The target is a DUF1993 domain-containing protein from Novosphingobium: MQYADFAFTTFRNMLAMTIHLIAKAEEAGKGADLLDARLAEDMFPLARQITIVGWQVNDMLNRCAGTQFAQAEDDPRTLAEGRDYLASVGARLEGIDAGACAAEDQTIGFDLPMGIGFELTAGQYVRDWAIPQFYFHVMTIYAILRSQGVDLGKRDYVPYMMQYLKPGSTLG

The starting design is a helical minibinder of 76 residues: MKLDKESKKAEKKFMKLLKKLAKKKSKKLARIYLLNFAIDLDDEIKGIKNPKKKNKAIKKQLKIFIKRVKKALKKN

This is the structural model for those sequences.
Amino acid sequence: MQYADFAFTTFRNMLAMTIHLIAKAEEAGKGADLLDARLAEDMFPLARQITIVGWQVNDMLNRCAGTQFAQAEDDPRTLAEGRDYLASVGARLEGIDAGACAAEDQTIGFDLPMGIGFELTAGQYVRDWAIPQFYFHVMTIYAILRSQGVDLGKRDYVPYMMQYLKPGSTLG
Amino acid sequence: MKLDKESKKAEKKFMKLLKKLAKKKSKKLARIYLLNFAIDLDDEIKGIKNPKKKNKAIKKQLKIFIKRVKKALKKN
Repeated sequence: MQYADFAFTTFRNMLAMTIHLIAKAEEAGKGADLLDARLAEDMFPLARQITIVGWQVNDMLNRCAGTQFAQAEDDPRTLAEGRDYLASVGARLEGIDAGACAAEDQTIGFDLPMGIGFELTAGQYVRDWAIPQFYFHVMTIYAILRSQGVDLGKRDYVPYMMQYLKPGSTLG
Repeated sequence: MKLDKESKKAEKKFMKLLKKLAKKKSKKLARIYLLNFAIDLDDEIKGIKNPKKKNKAIKKQLKIFIKRVKKALKKN
């Protein structure tokens, strides 16, 4: 399934990147107080941003691959807990064959309380909801950490681009 | 999911205000408020299993959006 392969690769790369960002915050000596930091008063703190990143990957697996992974009910209380949580979500992703996902045109509706909800295909869900929601929260994590003094740059956000770098004759 | 009595009352009030907004301003604006409510609600409740906690979160979101729609109705 082309849409599923794209989603799995995206989530795998960006989960590993997010874990790396948290590890850099830990190496910089940042403590659990960082988990309360937020970009605005009405935006979620770092701890909840980490939780939602994992929620979105689990949600995609459950809806598209038919798994029944439980969503985390509590936010991480330490940076290490946050890193371990995302690693566990990554392990769930690695355990599922993208080829087992629903057909791209298969209808996936998700309902919210009060009779509201969305109806869309698996391809639309991944393209228009799962990936955009995931990136929103991953980028928010990056932004919070950088705003709090963690030394981050684009090299930390897309480290996997190293594998595509053409060799320069002087650098090898 | 069962809403408690207060949440059902708030739901009815919210929907009534959305219908009023659609009439006084536009259907498009009312649908934008409904979409924003749906998105924010999902973010608040996705990880909550406990029915009492979930009801509390739903009630909180309804109160927030009731205030927002009331403000929108008052703007010229």

The binder's second helix makes most of the starting interface. It lies against a hydrophobic stretch of the target (L112, P113, M114, I116 and F118) and reaches the target aromatics F44, W55 and W129, with polar contacts to target Q133, D59 and E73. Helices 1 and 3 both touch target M114. Every structure and binding effect described here is computed rather than measured. Each mutant is built on, and compared with, the best design so far, the incumbent. Residues belong to the binder unless marked as the target's.

Carrying I48V, the binder is predicted to attach about as firmly as before. Neither side chain makes a steady target contact from this loop position, so the missing methyl group probably matters little. A salt bridge appears between K53 and target D74, but the starting design stays the incumbent.

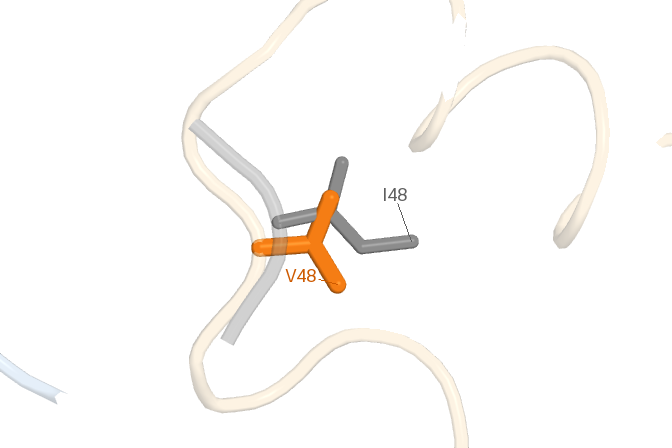
The I48V site, old side chain gray and new one orange, with no target residue (blue in these close-ups) near enough to draw. Each close-up shows one of several predicted models, with close polar atoms joined by dashes; only those that persist from model to model count as bonds in the text.

The modelled complex with E11D+E44I is likely no different in strength from the incumbent's. Position 11 in helix 1 still rests on target M114, and position 44 in helix 2 on target F44. K46 loses its salt bridge to target D59. The new side chains find no new partners, and neither is kept.

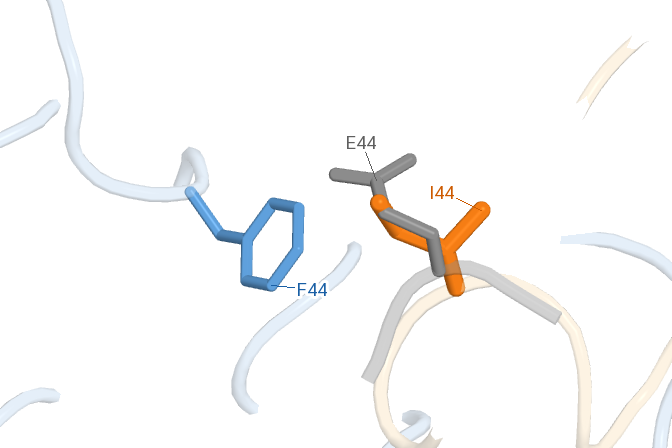
E44I beside target F44.

Given E44M+K49D, the binder is expected to bind much the same. Methionine leaves target F44, and loop residue 49 trades its salt bridge with target E73 for a like-charge encounter. Contacts gained elsewhere, including L3 on target M114 and D42 on target W129, may compensate. The incumbent stands.

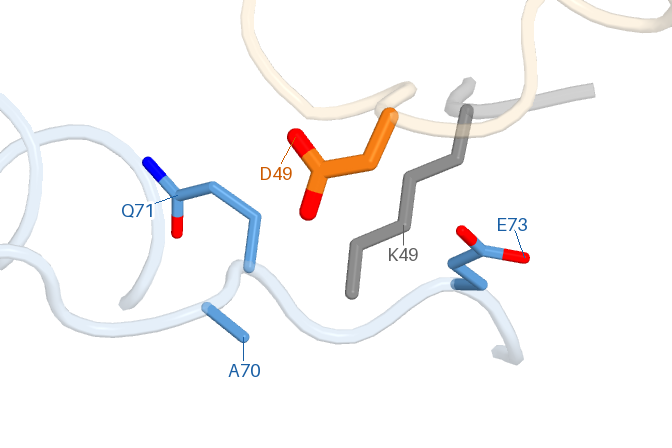
K49D with target A70, Q71 and E73.

The D43Y+K60R mutant's predicted affinity is higher than the incumbent's. In helix 2, D43 touches target F44 and hydrogen bonds to target Q133. Tyrosine preserves both contacts, extends to target I52 and W55, and adds a hydrogen bond to target Q56 and a backbone one with target R48. A ring plausibly suits this largely hydrophobic pocket better than a small carboxylate. Position 60 in helix 3 has no steady contact either way, though its share is not tested separately. Both edits carry forward.

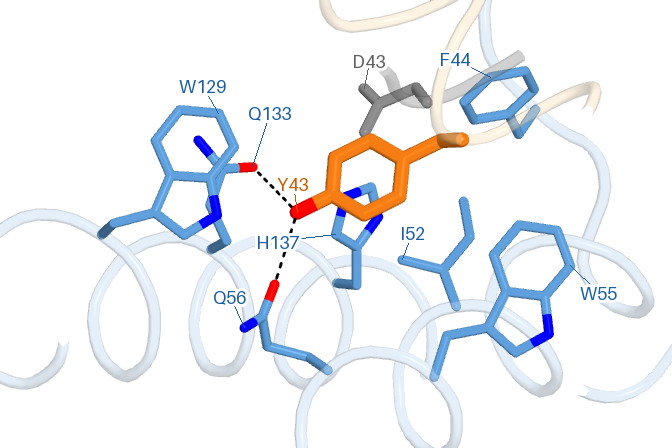
D43Y among target F44, I52, W55, Q56, W129, Q133 and H137.

Mutant M15F+R31M+G47I+K53R shows a gain in computed affinity. In helix 1, F15 settles against target M114, which methionine only grazes. At the end of helix 2, isoleucine supplies the side chain glycine lacks and packs against target R48, T51 and D74. Position 31 stays off the target, R53 retains the lysine's salt bridge to target D74, and E44 gains one to target R48. Better packing is a reasonable explanation, but no single edit can claim it. All four join the incumbent.

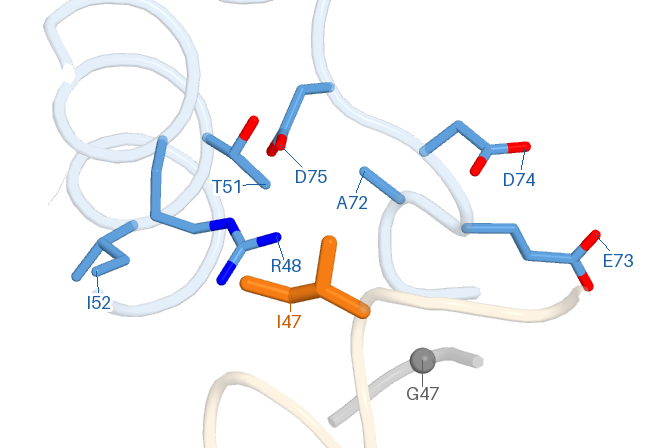
G47I with target R48, T51, I52 and the loop from A72 to D75.

Carrying A38L+Y43R+K46R+R60H, the binder is predicted to attach far less firmly. L38 reaches beyond the alanine's partner, target L112, to target P113, M114 and I116, while R46 leans on target W55. R43 keeps the tyrosine's packing partners, and H60 loses the hydrogen bond that R60 now makes to the backbone of target E41. Burying a charge at 43 or crowding at 38 could outweigh the added contacts. The set is dropped.

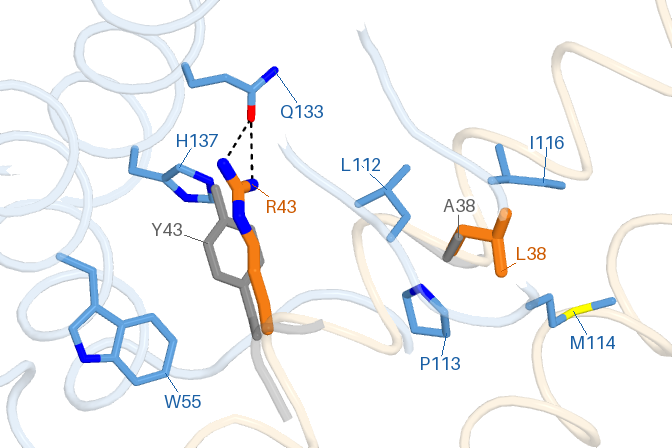
Y43R and A38L with target W55, L112, P113, M114, I116, Q133 and H137.

The modelled complex with R53N+R60H is likely looser than the incumbent's. Helix 3 gives up both the salt bridge to target D74 and the hydrogen bond to the backbone of target E41. The shorter side chains probably cannot reach these acidic loops, and both arginines stay.

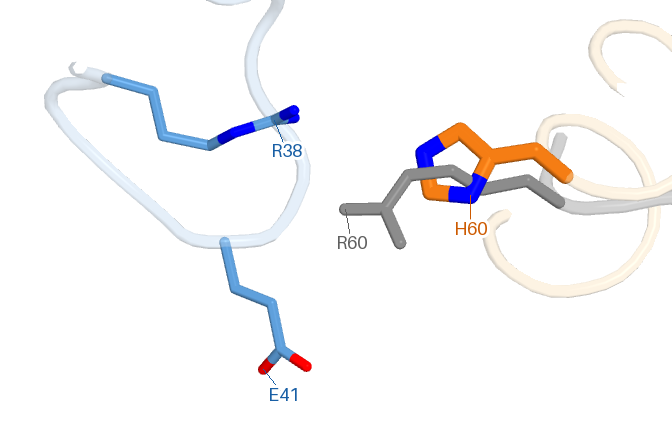
R60H near target R38 and E41.

Given I47V+I48V, the binder is expected to bind worse. V47 meets the same target residues as isoleucine (R48, T51 and D74), and position 48 remains peripheral. Since I48V alone is neutral in the starting design, thinner packing at 47 is the likelier cause. Neither edit is taken.

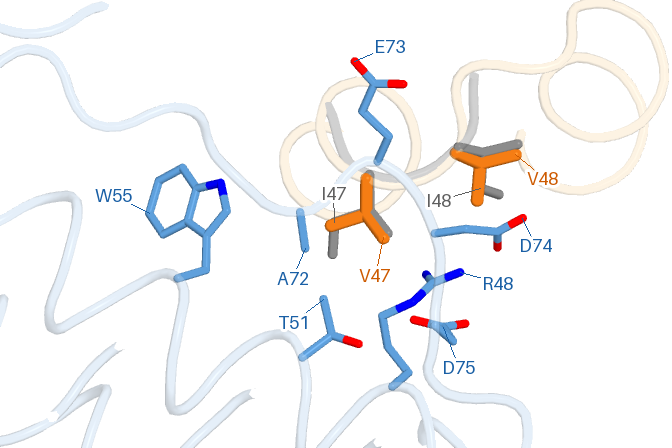
I47V and I48V with target R48, T51, W55 and the loop from A72 to D75.

For L35T+D42E+E44S+I47Q, predicted affinity is lower than the incumbent's. All four edits lie in helix 2. Position 35 shifts from target F118 to target I116, S44 loses the salt bridge to target R48, and Q47 only skims the surface that isoleucine packs against. E42 keeps the aspartate's contacts with target L112 and P113. Lost packing and lost charge pairing may both contribute, and the incumbent holds.

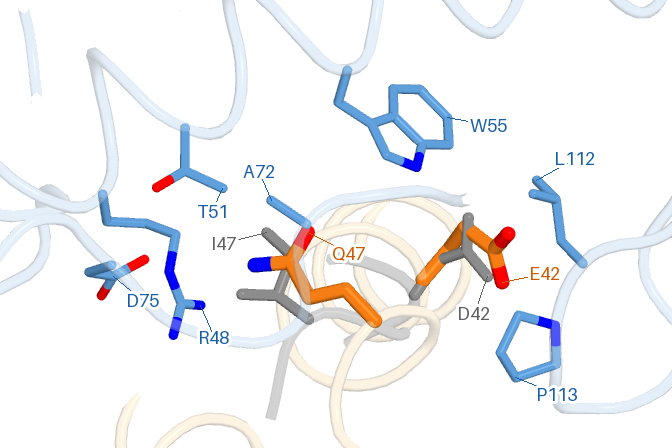
I47Q and D42E with target R48, T51, W55, A72, D75, L112 and P113.

Mutant F37I+D42Q+I48E+I64R shows a loss in computed affinity. I37 in helix 2 nearly lets go of target M114, Q42 stays on target L112 and P113, and E48 brings an acid near target E73. In helix 3, R64 adds a salt bridge and a hydrogen bond to the existing contact with target D42, but R60 loses its bond to target E41. The new salt bridge does not rescue the combination, which is discarded.

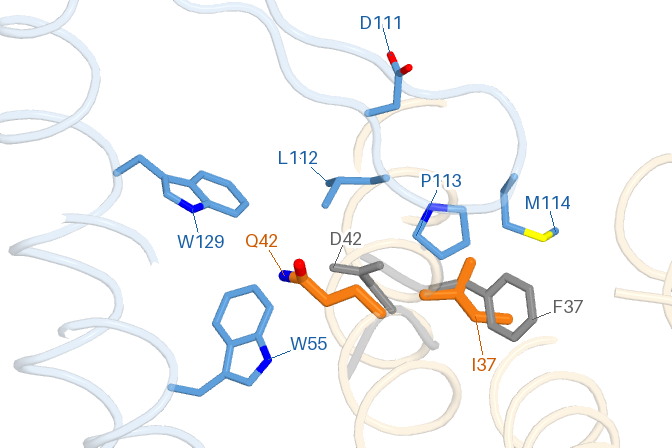
D42Q and F37I with target W55, D111, L112, P113, M114 and W129.

Carrying F15Y+M31T, the binder is predicted to attach much less firmly. Y15 still lies on target M114, and position 31 still has no steady partner. Farther away, E44 loses its salt bridge to target R48 and I47 leaves target T51. The contacts hardly explain so large a drop, although a buried hydroxyl or threonine's poor helix propensity might. F15 and M31 remain.

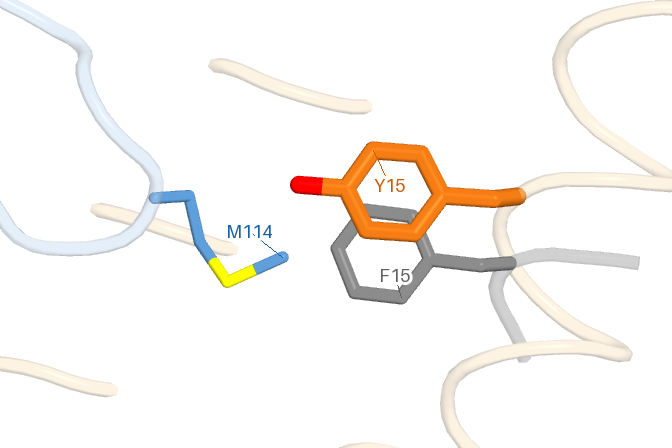
F15Y beside target M114.

The modelled complex with K16R is likely looser than the incumbent's. Neither residue engages the target from this helix 1 position, so the effect is presumably indirect. Again the E44 bridge to target R48 and the I47 contact with target T51 disappear, for no obvious reason. Lysine stays.

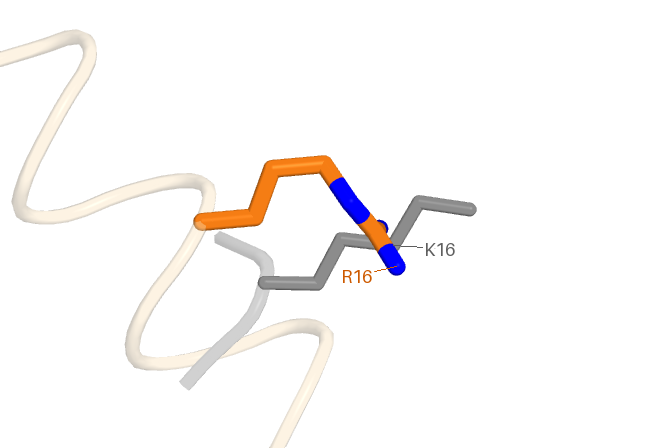
The K16R site, with no target residue near enough to draw.

Given L34V, the binder is expected to bind worse. Leucine in helix 2 covers target M114 and I116, whereas valine just brushes the latter. This hydrophobic patch seems to need the longer reach, though the same E44 and I47 contacts are lost here too. L34 is retained.

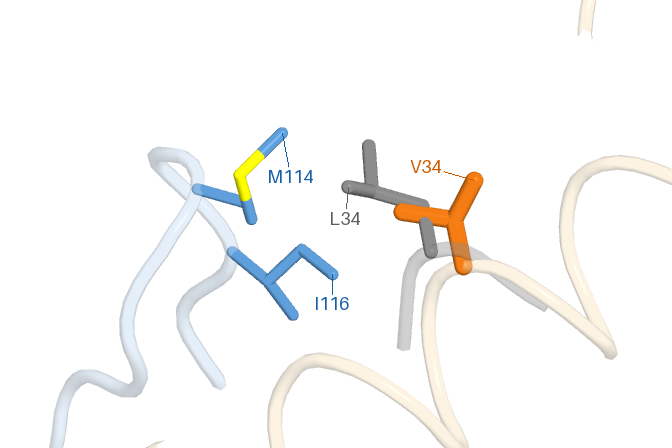
L34V with target M114 and I116.

The L62F mutant's predicted affinity is higher than the incumbent's. In this background, neither side chain makes steady target contact from helix 3. A38 gains packing against target I116, while E44 comes off target F44. The ring may adjust how the binder's helices fit together, but direct contacts do not explain the gain. F62 carries forward.

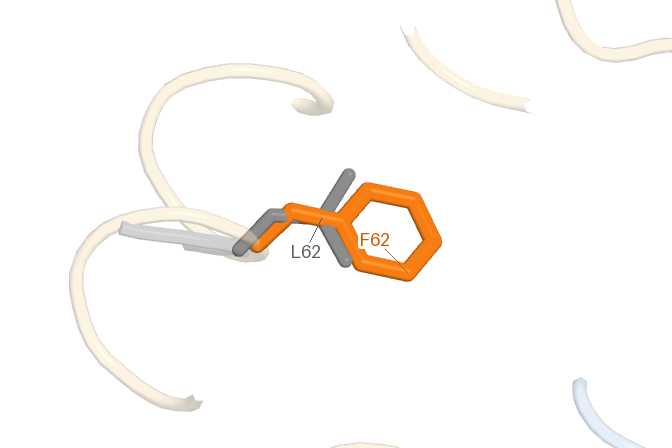
The L62F site, with no target residue in drawing range.

Mutant K46R shows a loss in computed affinity. The lysine in helix 2 only grazes target W55, A72 and D111. Arginine packs against target W55 but places its charge close to target R63, and the repulsion may cost more than the packing returns. The incumbent keeps K46.

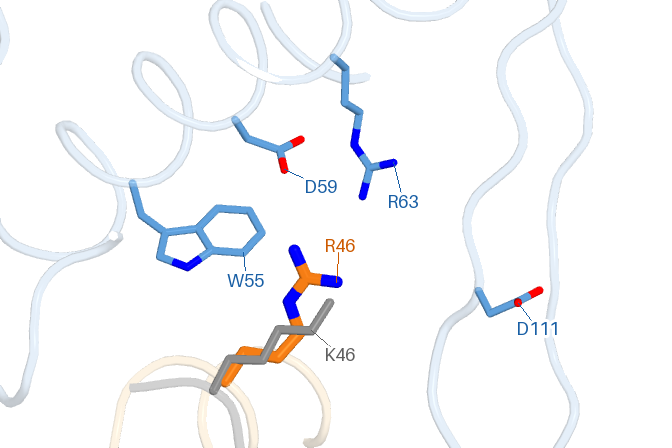
K46R with target W55, D59, R63 and D111.

Carrying F37A+I48V, the binder is predicted to attach more firmly. Alanine gives up most of the ring's contact with target M114, but F14 and F62 now pack against that methionine, and R68 meets target D42. Position 48 stays at the fringe, near target R48 and D74. Removing one ring may let others close in, although the two edits are not separated here. This mutant becomes the incumbent.

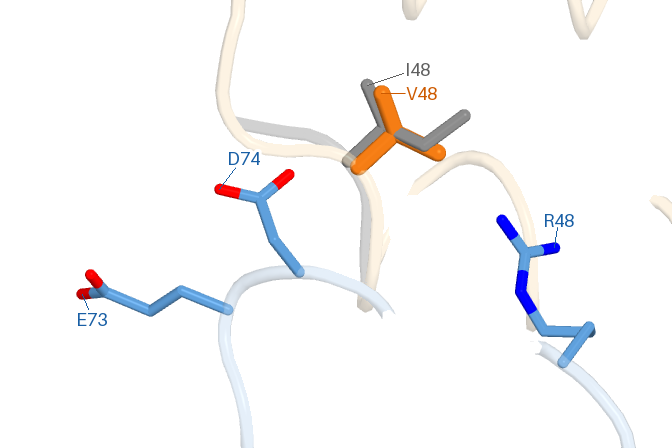
I48V with target R48, E73 and D74.

The modelled complex with D40E+E44F is likely far looser than the incumbent's. Position 40 in helix 2 stays on target F44. The new phenylalanine packs against target F44 and R48 but forfeits the salt bridge to the latter, and L41 loses target M114. Earlier mutants with hydrophobic residues at 44 are neutral, but they predate that bridge, so its loss may matter now. D40E could also contribute, and both edits are dropped.

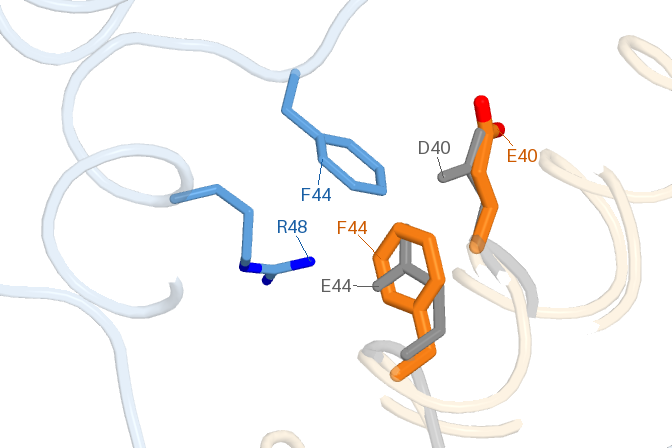
E44F and D40E with target F44 and R48.

Given Y43F, the binder is expected to bind about equally well. Phenylalanine keeps the packing against target F44, I52 and W55, and touches target Q133 without hydrogen bonding to it. This suggests that the ring matters more than the hydroxyl. The incumbent keeps tyrosine.

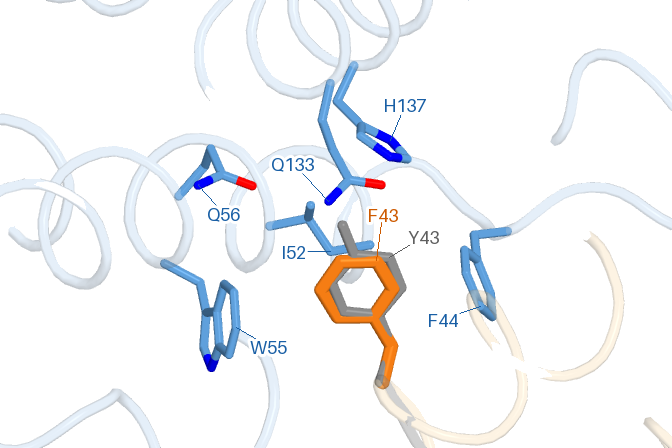
Y43F among target F44, I52, W55, Q56, Q133 and H137.

The best design overall is M15F+R31M+F37A+D43Y+G47I+I48V+K53R+K60R+L62F. It has a confidently modelled interface and is predicted to bind far better than the start.

Its sequence is: MKLDKESKKAEKKFFKLLKKLAKKKSKKLAMIYLLNAAIDLDYEIKIVKNPKRKNKAIKRQFKIFIKRVKKALKKN

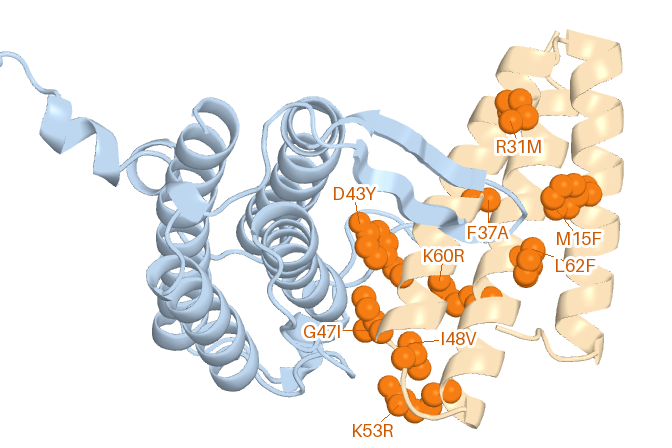
The whole final complex, target pale blue and binder pale orange, with side chains that differ from the start as orange spheres.

For this target, the predictions favor hydrophobic packing in two areas. One takes an aromatic ring at binder position 43, either tyrosine or phenylalanine, against target F44, I52 and W55, with isoleucine at 47 beside target R48 and T51. The other centers on target M114 and I116. There, leucine does better than valine at 34, and the best design surrounds the methionine with F14, F15 and F62 while keeping 37 and 38 small. Around the edges, the favored arrangement has glutamate at 44 for target R48, and arginines at 53, 60 and 68 for the target loops bearing D74, E41 and D42.

The predictions disfavor arginine at 46, near target R63. They also argue against arginine at 43, bulk at 38, a smaller or polar residue at 47 and shorter side chains at 53 and 60, though that evidence comes from combined edits. The pairs F15Y+M31T and D40E+E44F are especially costly. Positions with no steady target contact deserve care too, since a single edit at one can move predicted affinity in either direction.